Designing a nanobody against an alphaproteobacterial transcriptional regulatory protein

A phenylalanine on one of the target's helices sat amid a cluster of nanobody side chains. The target was a transcriptional regulatory protein from Alphaproteobacteria, or possibly one domain of it. Every structure and binding outcome here was a computed prediction, with no experimental measurement behind it.

Target sequence: MSRLIALMRERHAENLSLDQLAGLAGLTSFQLIGLFKRTVGLTPHAYLVHIRLNAACHFLRRGHSLADSALAAGFCDQAALNKHFRRCYGITPLQFAQAVRAG

Starting nanobody: EVQLVESGGGLVQPGGSLRLSCAASGSISSINGMAWYRQAPGKGRELVAGIESYDSINYADSVKGRFTISRDNAKNTLYLQMNSLRPEDTAVYYCAFILRDREYGNYEIYWGQGTLVTVSS

Predicted starting complex, target first:
Amino acid sequence: MSRLIALMRERHAENLSLDQLAGLAGLTSFQLIGLFKRTVGLTPHAYLVHIRLNAACHFLRRGHSLADSALAAGFCDQAALNKHFRRCYGITPLQFAQAVRAG
Amino acid sequence: EVQLVESGGGLVQPGGSLRLSCAASGSISSINGMAWYRQAPGKGRELVAGIESYDSINYADSVKGRFTISRDNAKNTLYLQMNSLRPEDTAVYYCAFILRDREYGNYEIYWGQGTLVTVSS
């Protein structure tokens, strides 16, 4: 479990399929989802989104554009970043970037 | 919402056969896995047979050669042909689908309500 999470953090920008994650863990896809929910409280891909959002925040603080930050974090485009960022943090990536750069 | 409805359970004598069906209804996105599980009284839920991505099929050792899992993609229906049934196969059988949420891309397991299979003289 902890080794899989470490790999997900290291390779967060890659397109990690459910099959690939399950295979790395030596589990079926059903077992993987169940284990993640019991231990992390999220599905594997919901957790991957949180890792990617943290990475996007890092790039935004360093002054990268919204589009570059989305791609570097592992989102397919800026729209995907905006959607997940708003759902998880309640503000847009632009609002976040403006707030951290103003200080 | 997605609903899974099992059918085909019942009472059968040892050596008999049953065919279980599981029909998925509602707004179906991509299906990333399908399986039959069973739960006997006083026991945990166990895998019987599953279809993973790329049509990889697996069976529990206890049912190999007797049970056959199959699917009809056009109808979003999963089947389990159970032959040479034994009293030890008595359980509530559940189907399960892994579906990907179109809105946020999460993979979730959806369970049916279960269908009882009783194998008894």

Numbering ran sequentially along each chain, without an antibody scheme. The phenylalanine was target F30, which formed a hydrophobic patch with L18 and I33. Binder A35, Y37, A96, I98 and I109 packed there, while CDR2 met target D19 and S29, and CDR3 reached target H45, K83 and R87. Each mutant was compared with the parent sequence, the best design up to that point.

1. Let's talk about F97Y with Y107F, which hurt predicted binding badly. In CDR3, binder F97 had grazed target F30, and Y107 had packed against target L18 and H45. The substitutions added a hydroxyl to one ring and removed it from the other. No reliable pose emerged to show which mattered.

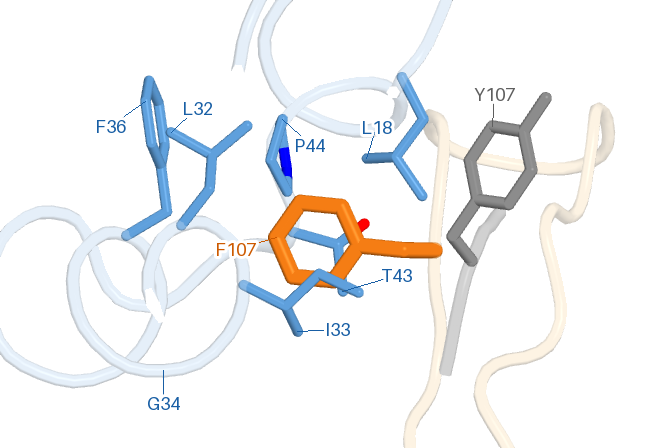
Y107F overlaid on the parent's pose near target L18, I33 and T43, with the old side chain gray, the new one orange and target residues blue. Here and below, any dashes link polar atoms that lie close in one sampled model; only those that persist from model to model count as bonds in the text.

2. I'd call G33A with I98L a heavy loser for predicted binding. Binder G33 in CDR1 had brushed target F30, while I98 in CDR3 had lain against target L18, S29, F30 and I33. An added methyl or a shifted branch might have disturbed a close fit, but the mutant could not be placed confidently.

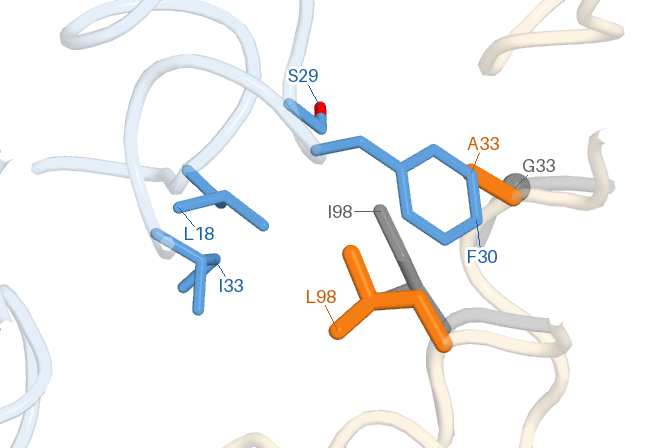
I98L and G33A with target L18, S29, F30 and I33.

3. In summary, S53D with I109M was a large predicted setback. Binder S53 had hydrogen-bonded to target D19, and I109 had packed on target F30 and I33. Aspartate plausibly repelled D19, and methionine was longer and more flexible than isoleucine, though without a dependable pose these remained guesses.

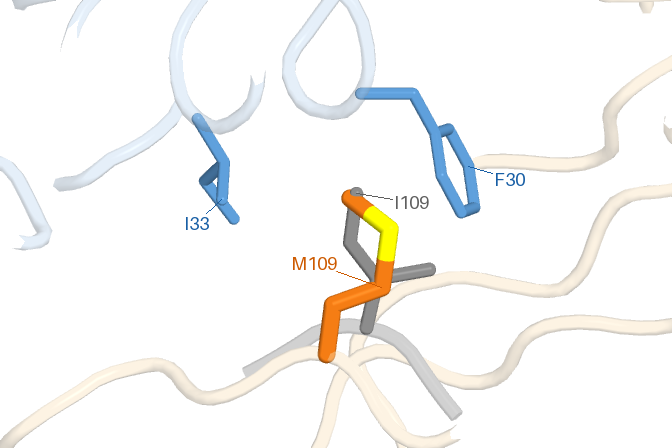
I109M with target F30 and I33.

4. Owing to S53R and Y107L, the modelled complex weakened sharply. Arginine might have paired with target D19, but it was far larger than the serine that had bonded there. Leucine removed the ring that had rested on target L18 and H45. No convincing pose was found.

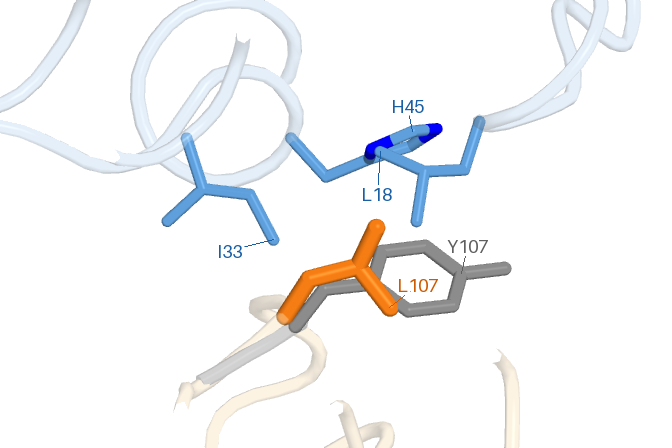
Y107L overlaid on the parent's pose beside target L18, I33 and H45.

5. The bottom line on G33D, S53R and G105S was much poorer predicted binding. The binder's glycines had lightly touched target F30 and H45, respectively, and S53 had bonded to target D19. A charge beside the hydrophobic F30 could have been costly, but the pose was too uncertain to tell.

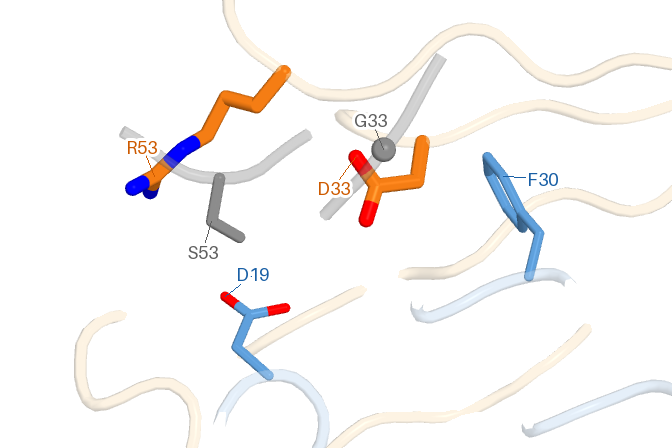
G33D and S53R with target D19 and F30.

6. The verdict on G33F with E108R was that they were strongly detrimental to predicted binding. A bulky ring replaced the glycine beside target F30, and arginine reversed the charge that had formed a salt bridge with target K37. Crowding or repulsion could have explained the lack of a trustworthy pose.

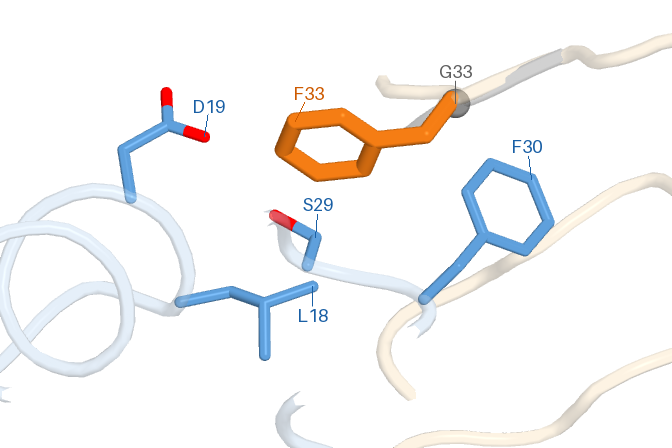
G33F overlaid on the parent's pose near target L18, S29 and F30.

7. Let's talk about N32H, S53N and Y54N, which left predicted binding about the same. Binder H32 packed on target L18, which asparagine had only skimmed, and hydrogen-bonded to target D19. Binder N53 kept the bond to D19. However, position 54 lost its faint contact with D19, and binder I98 came off L18. Gains and losses may have cancelled, and the starting design remained the parent sequence.

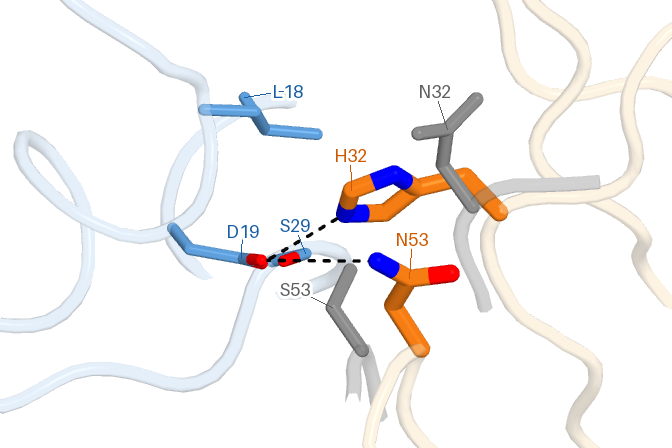
N32H and S53N with target L18, D19 and S29.

8. I'd call R100Q, N106D and Y107E a winner for predicted binding. In CDR3, binder D106 traded contacts with target A46 for a salt bridge to target R87. Binder E107 still packed on target L18 and H45, reached I33, and hydrogen-bonded to T43 and the H45 backbone. Its carboxylate could accept hydrogen bonds, unlike the phenylalanine and leucine side chains tried earlier. Binder Q100 grazed H45, where arginine had made no lasting contact. The backbone of binder Y104 also bonded to H45, although binder E108 lost its bridge to target K37. The new polar pairings probably outweighed that loss, and this mutant became the parent sequence.

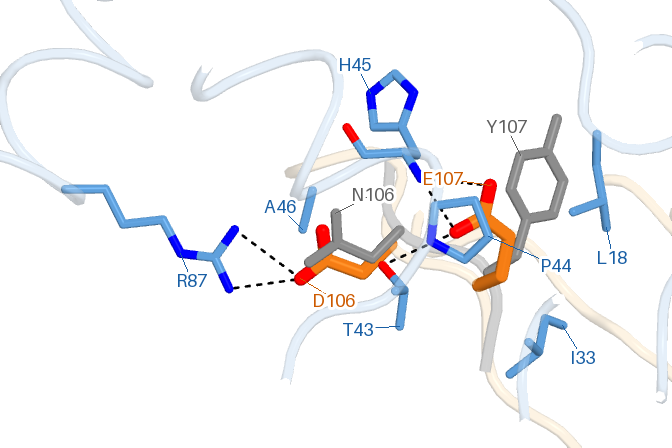
Y107E and N106D with target L18, T43, H45, A46 and R87.

9. In summary, E52H, I98Y and Q100N were a major predicted setback. Binder E52 had hydrogen-bonded to target S29, I98 had covered the hydrophobic patch, and Q100 had scarcely met target H45. Tyrosine may have been too large at 98, but no credible pose was available to confirm it.

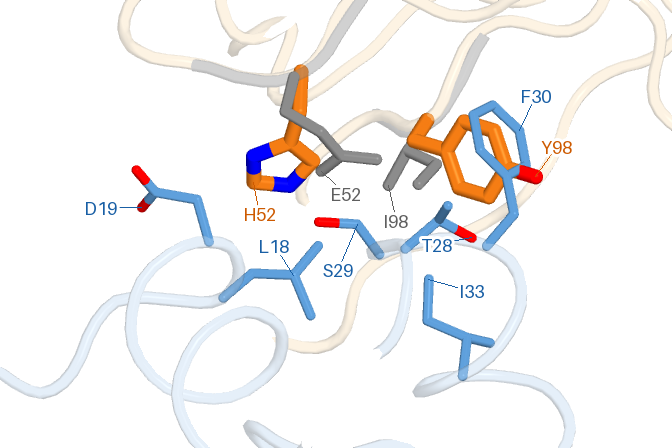
E52H and I98Y overlaid on the parent's pose near target L18, S29, F30 and I33.

10. Owing to S53D and D106M, the modelled complex weakened greatly. Binder D53 still packed on target D19, but now brought like charges together. Binder M106 rested on target A46 and V49, giving up the salt bridge to R87. Binder I98 also left target L18, and Y104 lost its bond to target H45. The new hydrophobic packing apparently could not make up for these costs.

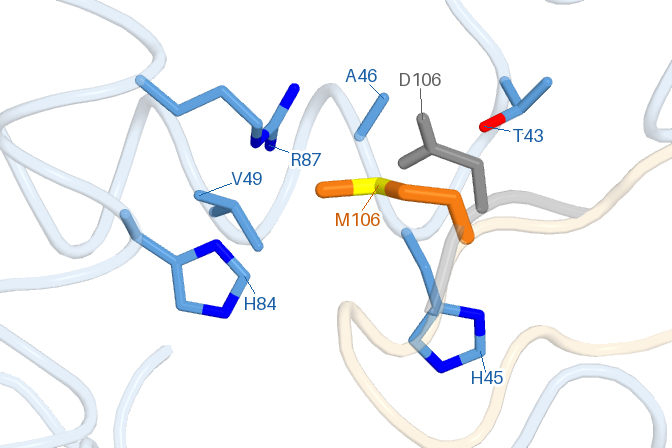
D106M with target A46, V49 and R87.

11. The bottom line on N32L with E52Y was improved predicted binding. Binder L32 turned a glancing contact with target L18 into packing. In CDR2, Y52 gave up glutamate's hydrogen bonds to target S29 and lay against S29 and F30. Both changes plausibly buried more of the hydrophobic patch, and both entered the parent sequence.

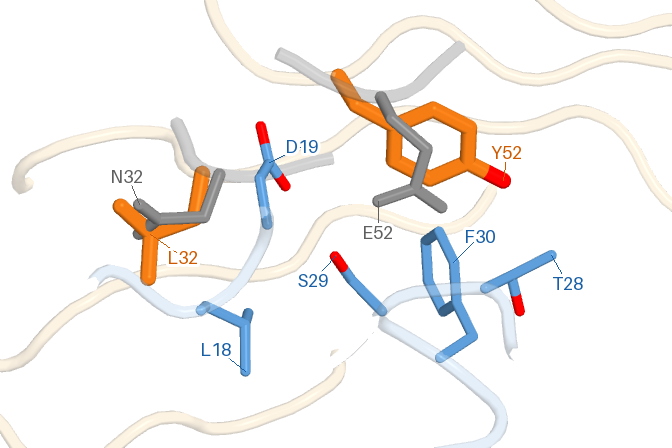
E52Y and N32L with target L18, S29 and F30.

12. The verdict on S53R, Q100R and Y104Q was that they were highly detrimental to predicted binding. Binder R53 packed on target D19 without serine's hydrogen bonds and gained no salt bridge. Binder R100, like glutamine, only brushed target H45. Binder Q104 kept its backbone bond to H45 and bonded to target R87, but lost the ring's packing on K83 and H84. The bridge from binder D106 to R87 also vanished, so the damage may have been shared.

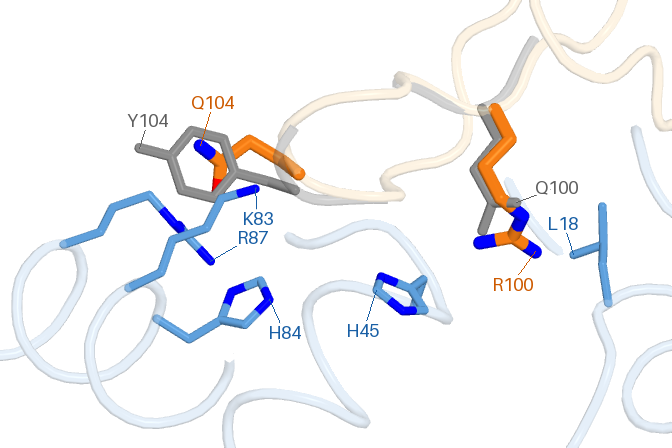
Y104Q and Q100R with target H45, K83, H84 and R87.

13. Let's talk about Y52F with I98T, which hurt predicted binding severely. Binder F52 stayed on target F30 but shifted from S29 to T28. The smaller, polar T98 kept F30 while losing target L18, S29 and I33. That uncovered patch seemed the likelier cause, though the missing hydroxyl at 52 could have contributed.

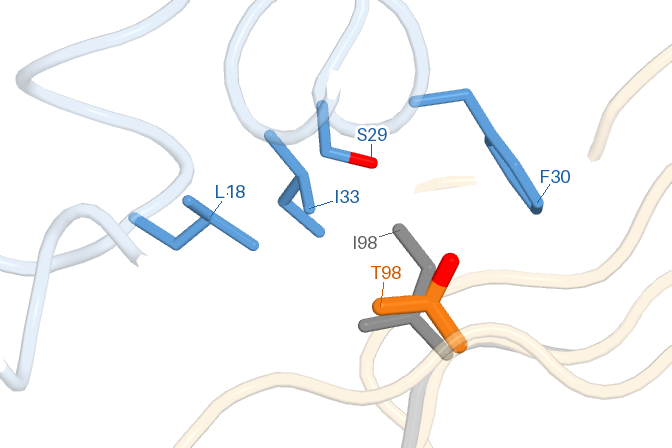
I98T with target L18, S29, F30 and I33.

14. I'd call Y54N with E103Y a winner for predicted binding. Binder N54 packed on target D19 and bonded to it through its own backbone, where tyrosine had made no stable contact. It had not done this in mutant 7, so its neighbours probably mattered. Binder Y103 kept the backbone bond to target K83 and added packing, as suits a ring beside lysine's long carbon chain. Both substitutions joined the parent sequence.

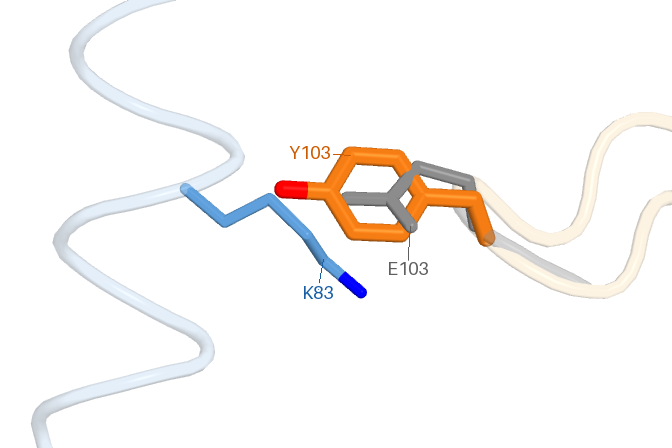
E103Y with target K83.

15. In summary, I98V with G105N was a large predicted setback. Binder V98, a carbon shorter, held target F30 and I33 but no longer reached L18 or S29. Binder N105 packed on target H45, which glycine had grazed, and made a backbone bond to it as Y104 lost its own. Binder S53 gained a backbone bond to target D19, but Y52 slipped off S29. Thinner coverage of the patch probably contributed.

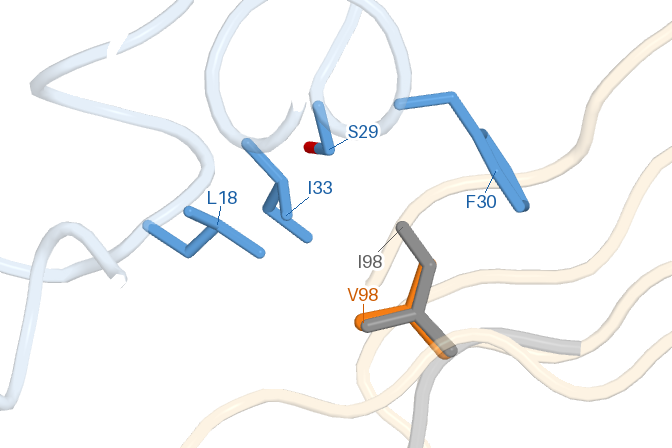
I98V with target L18, S29, F30 and I33.

16. Owing to L32W and I98Y, the modelled complex weakened drastically. Both binder positions had packed on target L18, and both now carried large rings. Overcrowding was a reasonable guess, although the mutant had no well-defined pose.

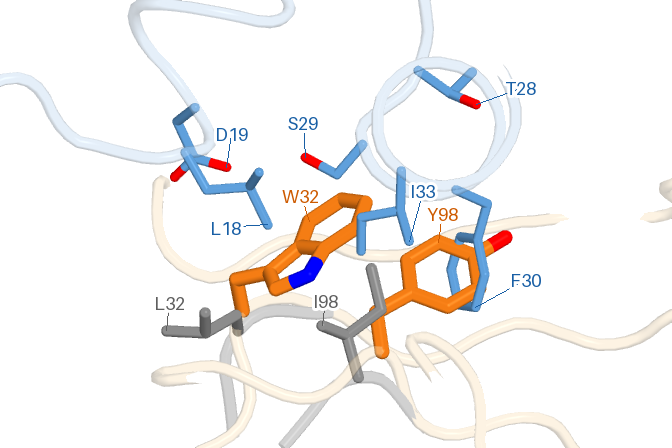
L32W and I98Y overlaid on the parent's pose near target L18, F30 and I33.

17. The bottom line on I98L, Y103E and I109V was poorer predicted binding. Binder L98 kept isoleucine's partners, so its contacts did not explain the decline. Binder E103 retained the backbone bond to target K83 but lost the packing, and V109 held target F30 but lost I33. Binder E107 also withdrew from target L18 and P44. Looser packing in several places was the likely cause.

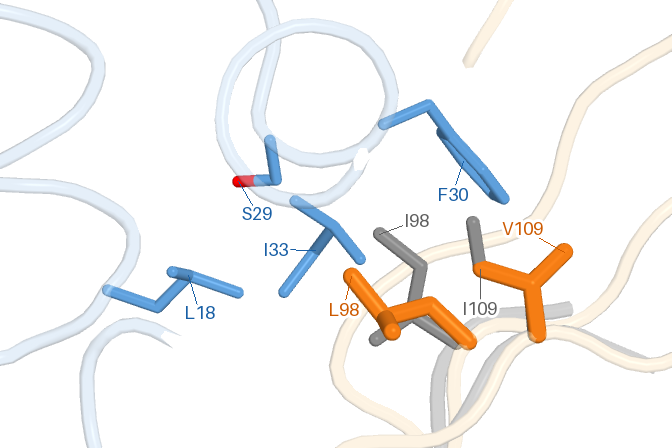
I98L and I109V with target L18, S29, F30 and I33.

The best design overall was mutant 14, carrying N32L, E52Y, Y54N, R100Q, E103Y, N106D and Y107E. Its interface was modelled confidently, and its predicted binding was far better than the starting design's.

Final nanobody: EVQLVESGGGLVQPGGSLRLSCAASGSISSILGMAWYRQAPGKGRELVAGIYSNDSINYADSVKGRFTISRDNAKNTLYLQMNSLRPEDTAVYYCAFILQDRYYGDEEIYWGQGTLVTVSS

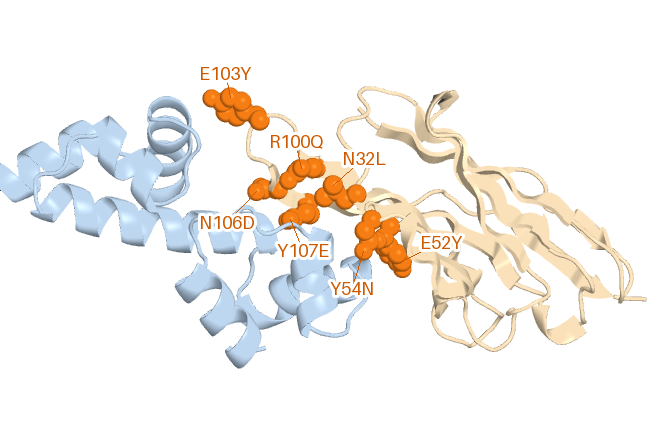
The final complex, with the target pale blue, the binder pale orange and side chains that differ from the start as orange spheres.

Because substitutions always came in groups, no single one could take the credit. Taken together, the predictions favored close hydrophobic coverage of target L18, F30 and I33. Binder I98 was central, supported by L32, Y52, I109 and the small A35 and A96. Around that patch they favored small, neutral polar residues at binder 53 and 54 for target D19, glutamate at 107 for target T43 and H45, aspartate at 106 for target R87, and tyrosines at 103 and 104 along target K83, H84 and R87. They argued against either charge at binder 53, any side chain at 33, and replacing the isoleucines at 98 and 109, since every mutant with one of those changes fared worse.